The target was the BetI-type transcriptional repressor C-terminal domain-containing protein from Aeromicrobium.

Target sequence: MTDTAWDRLLDLLDHFAANPELPLSPDVERTFAALCTQAIEDGSVDRELHVDDTARWLTGLVVAHRAVRDTHPDVPADADLGVLRVVVTRWLHPARPR

Starting minibinder sequence: SEAERIKRESQRFIDKAIQHLRDLAEGGASRDFLERAIEHYRRELEKRYGDDEDAKRRLRDVEREVLGD

The two are predicted to dock like this:
């Protein structure tokens, strides 16, 4: 199956959000940046976003998601991952045509 | 069948794991981090899909690829 850079970005984000035993390192943030760059090039991410700022905040959102999970373990994990995907999708989606 | 469904799920799991490892390696993830990620995938594969020997072989192949051995 062919995955776009957008699909790979969301899958990687979901993976680190769902697996807190995997540490967040600057190398992970760089990987987010690389995937963002590719997604901007193919038109699936808003080209007006600054890639390094976006990668830094994606990493921050993984941290925030893990914190939410720690304090609300009774909420189904897939429900909270869904919320994270909505937030990221609405944020990164290209501006709609006028 | 159920066995075919489980095999498809296992192969989807390993497809994603391989792509994650490649993206991390291209992003410059350290050898230590890649080894931890690979061990995580190995444990999950064994726990969920321990009968899929092809998936296990594919994980070993990507391990060699991303670690440069």
């Amino acid at each position: 199956m062919t995955d776009t850079a957008w699909d790979r970005l969301l899958d990687l984000l979901d993976h680190f959000a769902a697996n807190p035993e995997l540490p967040l390192s600057p190398d992970v943030e760089r990987t987010f940046a690389a995937l963002c760059t590719q997604a901007i090039e193919d038109g699936s991410v808003d080209r007006e976003l600054h890639v390094d700022d976006t990668a830094r905040w994606l990493t921050g959102l993984v941290v925030a998601h893990r914190a939410v999970r720690d304090t609300h373990p009774d909420v189904p994990a897939d429900a909270d991952l869904g919320v994270l995907r909505v937030v990221v999708t609405r944020w990164l989606h290209p501006a709609r045509p006028r | 069948s159920e066995a075919e469904r489980i095999k498809r799920e296992s192969q989807r799991f390993i497809d994603k794991a391989i792509q994650h490892l490649r993206d991390l390696a291209e992003g410059g993830a350290s050898r230590d981090f890649l080894e931890r990620a690979i061990e995580h995938y190995r444990r999950e594969l064994e726990k969920r899909y321990g009968d899929d020997e092809d998936a296990k072989r594919r994980l070993r192949d990507v391990e060699r690829e991303v670690l440069g051995d």

All structures and changes in binding described here were predicted, not measured.

The first round changed binder Asp23, in helix 1, to Tyr. Given this edit, the variant was expected to fall short of the starting design in binding the target. Asp23 had rested against target Arg8 and Leu35 and formed a salt bridge with the arginine, whereas the variant could not be placed reliably. Losing the charge pair was a likely cause, and Asp23 stayed.

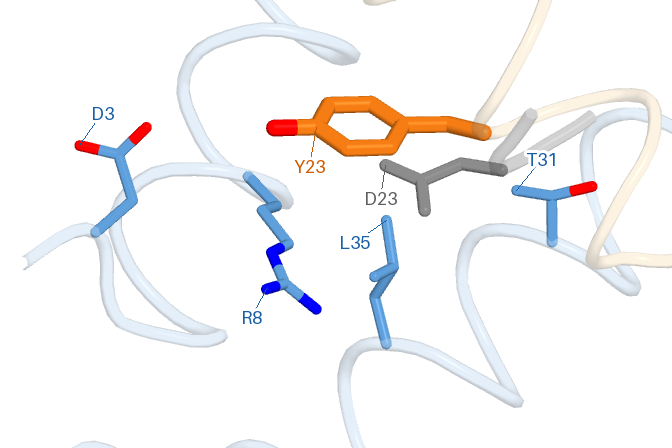
Asp23 to Tyr, with the old side chain in gray, the new one in orange, and target Asp3, Arg8, Thr31 and Leu35 in blue. Only one of the repeated predictions is pictured each time, with dashes for its possible hydrogen bonds; the description keeps to bonds found in a majority of the models.

In round two, Asp51 to Gly, in a binder loop, appeared beneficial to predicted binding. Neither residue made steady contact with the target, so the contacts did not explain the gain. The edit was carried forward.

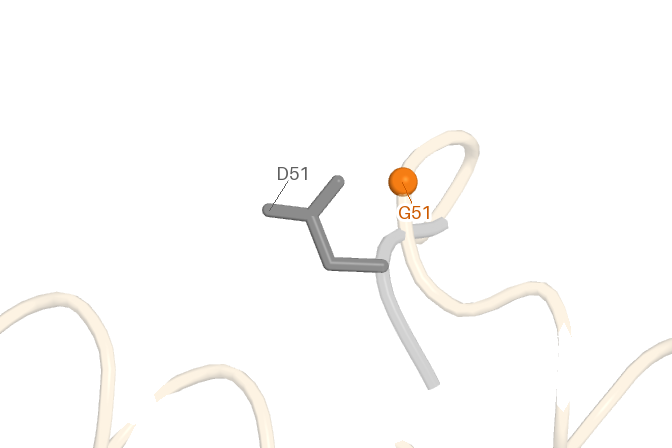
Asp51 to Gly, with no target residue near enough to be drawn.

In round three, the predicted outcome of Tyr41 to Trp, in binder helix 2, was a less stable complex. Tryptophan still lay against target His15 but lacked the tyrosine's hydrogen bond to it, which may explain the decline. Elsewhere, binder Arg36 gained contact with target Pro23, while binder Lys16 lost its salt bridge to target Asp11. The edit was dropped.

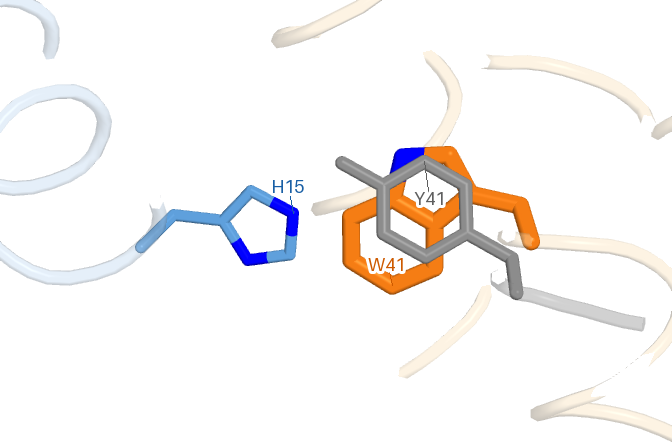
Tyr41 to Trp beside target His15.

Given Arg43 to Gln, in binder helix 2, the fourth variant was expected to roughly equal the best design so far in binding. Neither side chain engaged the target steadily, and an added backbone hydrogen bond from binder Gly28 to target Arg30 brought no clear benefit. Arg43 was retained.

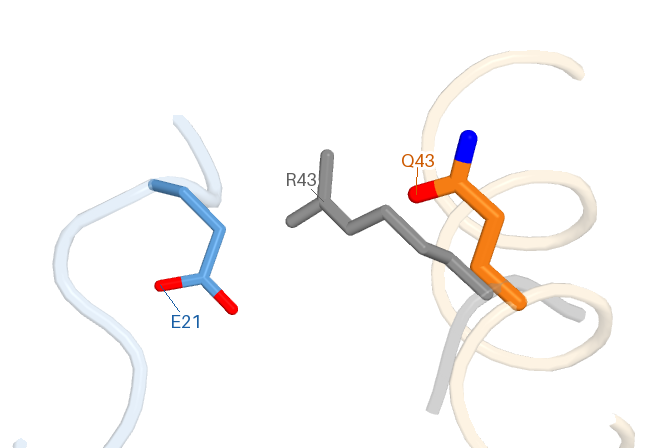
Arg43 to Gln, shown with target Glu21.

In round five, Arg36 to Met, also in binder helix 2, appeared highly beneficial to modelled binding. Arginine had only grazed target Pro23, whereas methionine settled against both Leu22 and Pro23. A flexible, uncharged side chain probably suited these nonpolar loop residues better. Binder His40 also gained packing and a hydrogen bond with target His15. This variant became the best design so far.

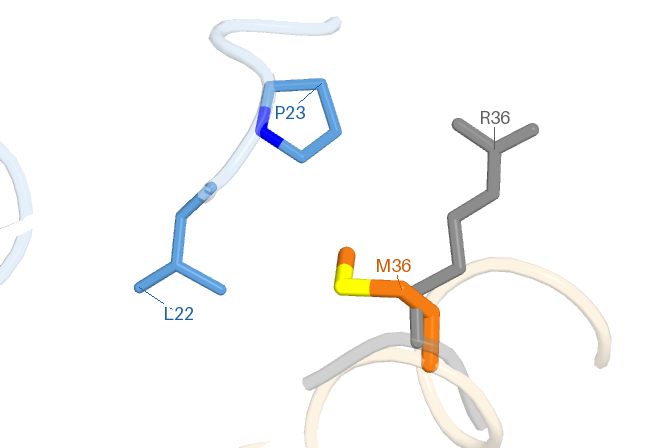
Arg36 to Met beside target Leu22 and Pro23.

The computed outcome of round six, Leu24 to Pro in binder helix 1, was a greatly destabilized complex. Leucine had touched target Thr31, but the variant had no dependable binding arrangement. Proline lacks the amide hydrogen needed for helical hydrogen bonding, so it may have distorted this interface helix. Leu24 stayed.

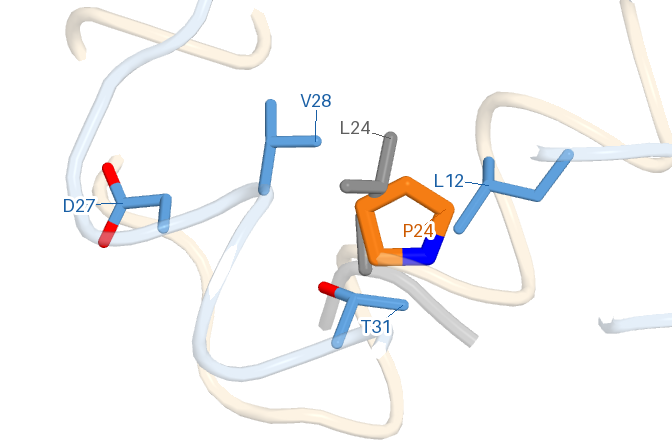
Leu24 to Pro, with target Leu12, Asp27, Val28 and Thr31.

Given His20 to Leu, in binder helix 1, the seventh variant was expected to bind far more weakly than the best design so far. Histidine had contacted target Asp11, Leu12 and His15, and leucine kept only Leu12 and His15. This partly polar site seemed to need more than a hydrocarbon side chain, and the edit was discarded.

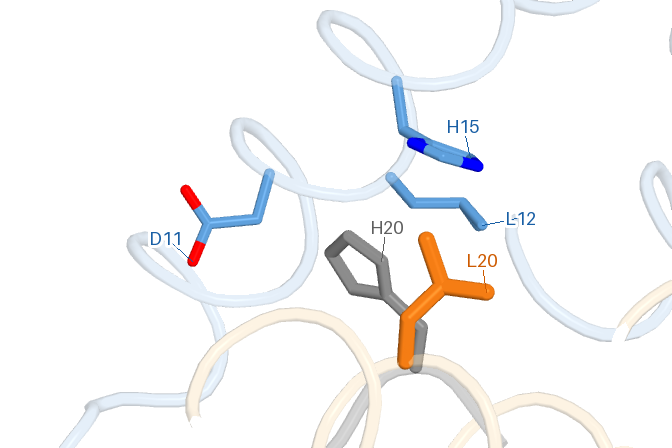
His20 to Leu, with target Asp11, Leu12 and His15.

In round eight, Tyr41 to Glu, in binder helix 2, appeared favorable for predicted binding. Glutamate gave up the ring's packing against target His15 but kept a hydrogen bond to it. Since tryptophan had done the reverse and fared worse, the hydrogen bond probably mattered more than aromatic bulk. Binder His40 also left target His15 and packed against target Glu21, and binder Leu24 reached target Phe16. Glu41 was carried forward with Met36 and Gly51.

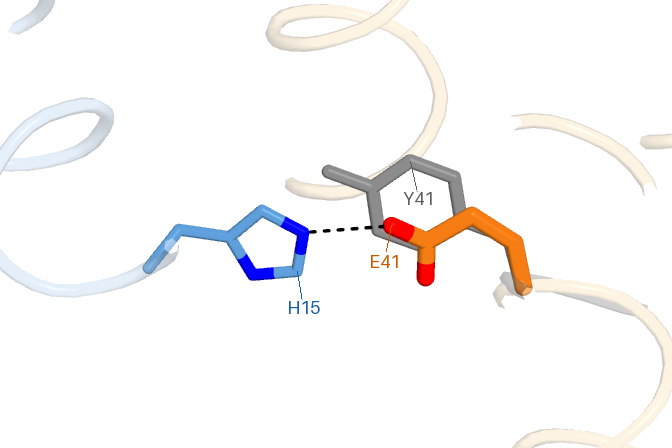
Tyr41 to Glu beside target His15.

Round nine applied Asp23 to Tyr to helix 1 of the updated binder, and the predicted outcome was a much less stable complex. Tyrosine lay against target Arg8 and Leu12, without the salt bridge or the Leu35 contact, and binder Gln19 lost touch with Arg8. New hydrogen bonds from binder His20 to target Asp11 and His15 apparently could not compensate. Both attempts thus pointed to a need for the negative charge, and Asp23 stayed.

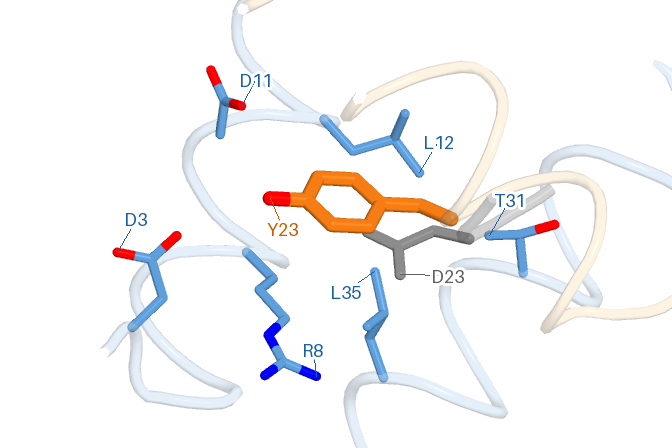
Asp23 to Tyr among target residues including Arg8, Asp11, Leu12 and Leu35.

Given Gly27 to Glu, at the end of binder helix 1, the tenth variant was expected to fall far short of the best design so far in binding. Glycine had just brushed target Arg30, Thr31 and Ala34, and with glutamate the binder's placement became uncertain. There was probably too little room for a long side chain, despite the nearby positive charge. The edit was set aside.

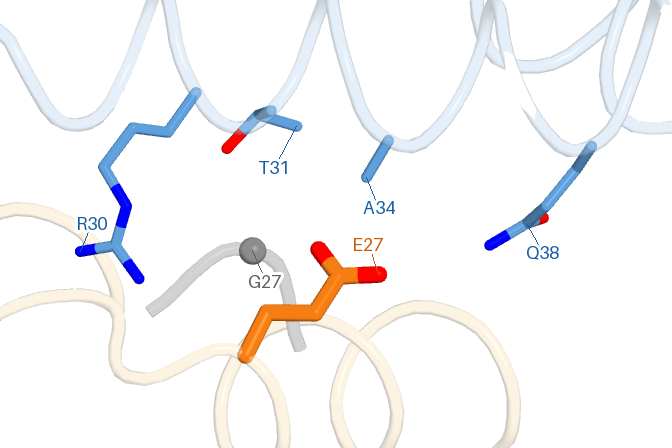
Gly27 to Glu, with target Arg30, Thr31, Ala34 and Gln38.

In round eleven, His40 to Glu, in binder helix 2, appeared highly detrimental to computed binding. Histidine had nestled against target Asn19, Glu21 and Leu22, hydrogen bonding to Glu21. Glutamate kept only Leu22, plausibly because its carboxylate could not donate that bond and was repelled by Glu21. Binder Glu44 no longer sat near the like charge of target Glu21, but any relief seemed insufficient. His40 was retained.

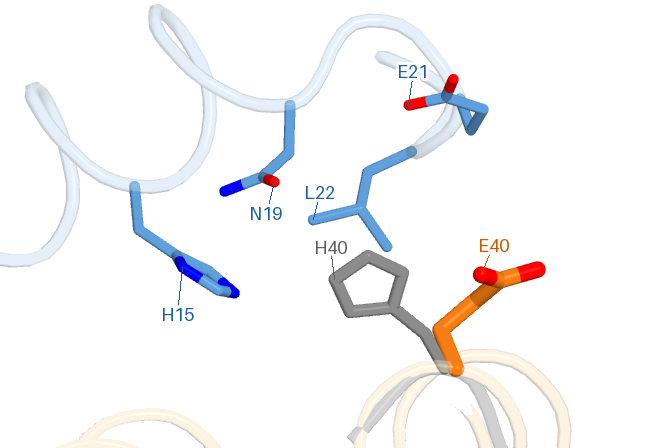
His40 to Glu, with target His15, Asn19, Glu21 and Leu22.

The predicted outcome of round twelve, Ala29 to His in the loop between the binder's first two helices, was a strongly destabilized complex. Alanine had sat against target Asp27, and the variant gave no trustworthy bound structure. The ring may have been too large for this close approach, and Ala29 stayed.

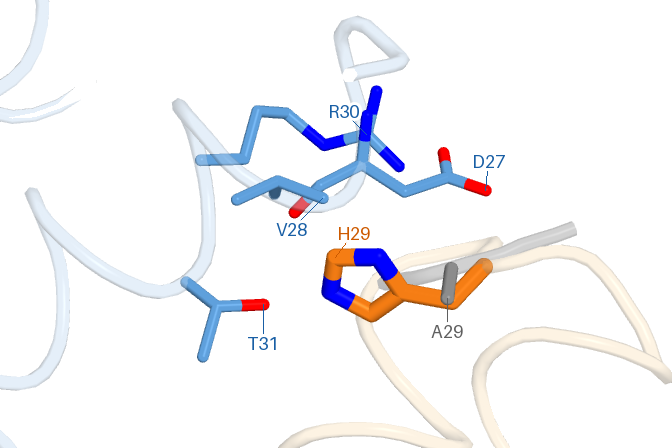
Ala29 to His, with target Asp27, Val28, Arg30 and Thr31.

Given His40 to Lys, in binder helix 2, the thirteenth variant was expected to bind much less well than the best design so far. Lysine might in principle have paired with target Glu21, yet no reliable placement emerged. With both charges faring badly, histidine's shape and hydrogen bonding geometry seemed to be what suited this target loop. The edit was dropped.

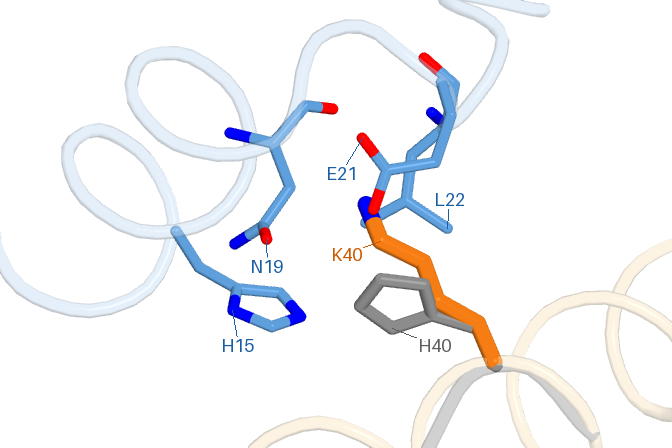
His40 to Lys, with the variant laid onto the earlier design's pose beside target His15, Asn19, Glu21 and Leu22.

In round fourteen, Gln19 to Tyr, in binder helix 1, appeared very harmful to predicted binding. Glutamine had leaned on target Arg8, whereas tyrosine found no steady partner. The binder shifted, and its Lys16 lost the salt bridge to target Asp11, suggesting that the ring disturbed the seating of the helix. Gln19 was kept.

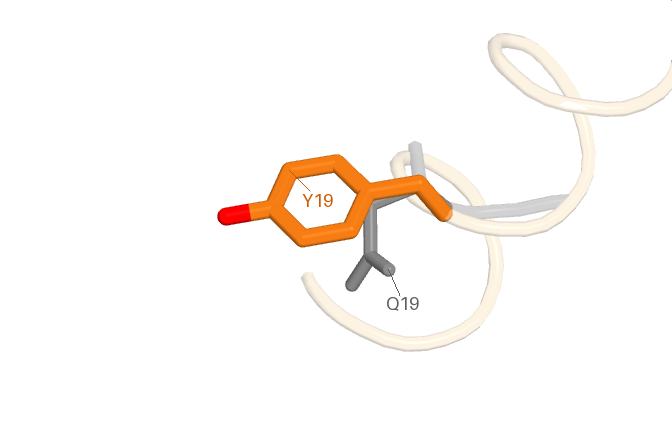
Gln19 to Tyr, with the old binder laid onto the new pose and no target residue near enough to be drawn.

The modelled outcome of round fifteen, Leu24 to Tyr in binder helix 1, was a complex of about the same stability. Tyrosine kept the contacts with target Phe16 and Thr31 and added Leu12. However, binder Phe33 lost target Phe16 and Ser25, and binder Met36 lost target Leu22. The gain and losses may have cancelled, and Leu24 stayed.

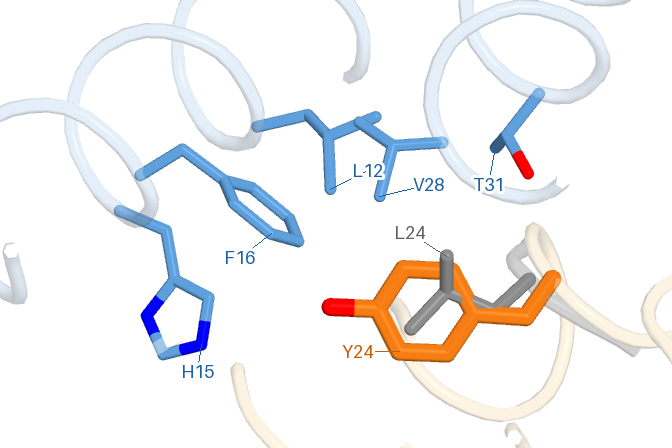
Leu24 to Tyr, with target Leu12, His15, Phe16, Val28 and Thr31.

Given Ala29 to Lys, in the loop after binder helix 1, the sixteenth variant was expected to trail far behind the best design so far in binding. Although alanine's partner, target Asp27, offered an opposite charge, the variant could not be positioned with confidence. As with histidine, size was the likely obstacle, and the edit was discarded.

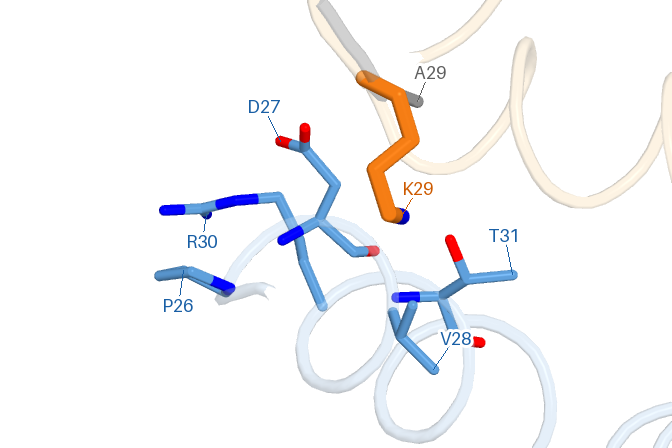
Ala29 to Lys, with the variant laid onto the earlier design's pose beside target Pro26, Asp27, Val28, Arg30 and Thr31.

In round seventeen, His20 to Met, in binder helix 1, appeared detrimental to predicted binding. Like leucine, methionine touched target Leu12 and His15 but not Asp11, again suggesting that the polar ring mattered for reaching the aspartate. His20 was retained.

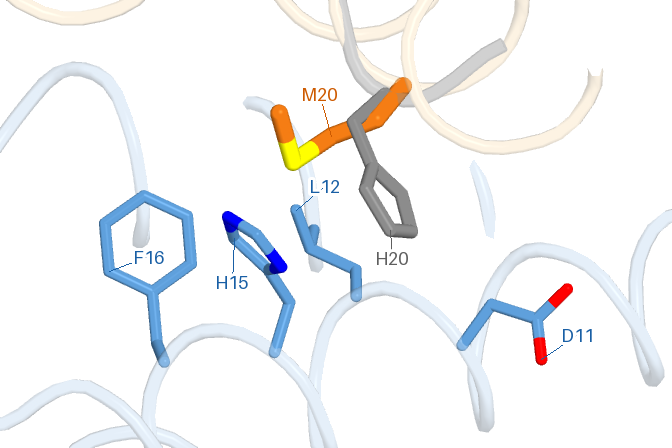
His20 to Met, with target Asp11, Leu12, His15 and Phe16.

In round eighteen, Gly27 to Ser, in binder helix 1, was predicted to leave the stability of the complex essentially unchanged. Serine rested on target Thr31, while packing was lost between binder Asp23 and target Arg8 and between binder Leu24 and target Phe16. A small side chain thus seemed tolerable where glutamate had not been, but Gly27 stayed.

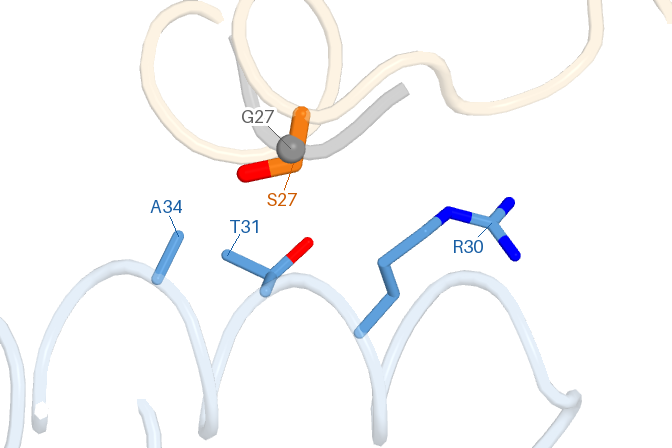
Gly27 to Ser, with target Arg30, Thr31 and Ala34.

The best design overall came from round eight. It combined Arg36 to Met, Tyr41 to Glu and Asp51 to Gly, and was predicted to bind far better than the start, with a confidently modelled interface.

Final sequence: SEAERIKRESQRFIDKAIQHLRDLAEGGASRDFLEMAIEHERRELEKRYGGDEDAKRRLRDVEREVLGD

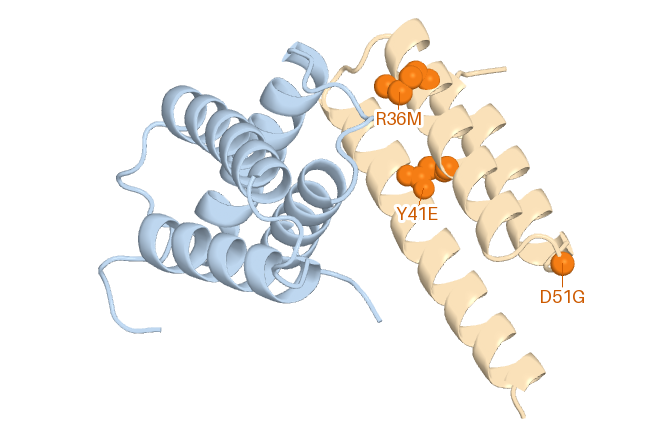
The whole final complex, with the target in pale blue, the binder in pale orange and side chains that differ from the start as orange spheres.

In binder helix 1, the predictions favored an acidic Asp23 and a polar Gln19 against target Arg8, and a histidine at position 20 spanning target Asp11, Leu12 and His15. Binder position 24 accepted leucine or tyrosine against target Phe16 and Thr31, while the turn called for small residues, glycine or serine at 27 and alanine at 29. In helix 2, they favored a nonpolar Met36 against target Leu22 and Pro23, His40 hydrogen bonded to target Glu21, and a hydrogen bonding partner such as Glu41 for target His15. Binder Lys16, Ser30 and Phe33 also carried the modelled interface, through a salt bridge, hydrogen bonds and aromatic packing respectively, but were never varied.

The predictions argued against bulk at binder positions 27 and 29, proline at 24, tyrosine at 19 or 23, tryptophan at 41, nonpolar replacements for His20 and charged replacements for His40.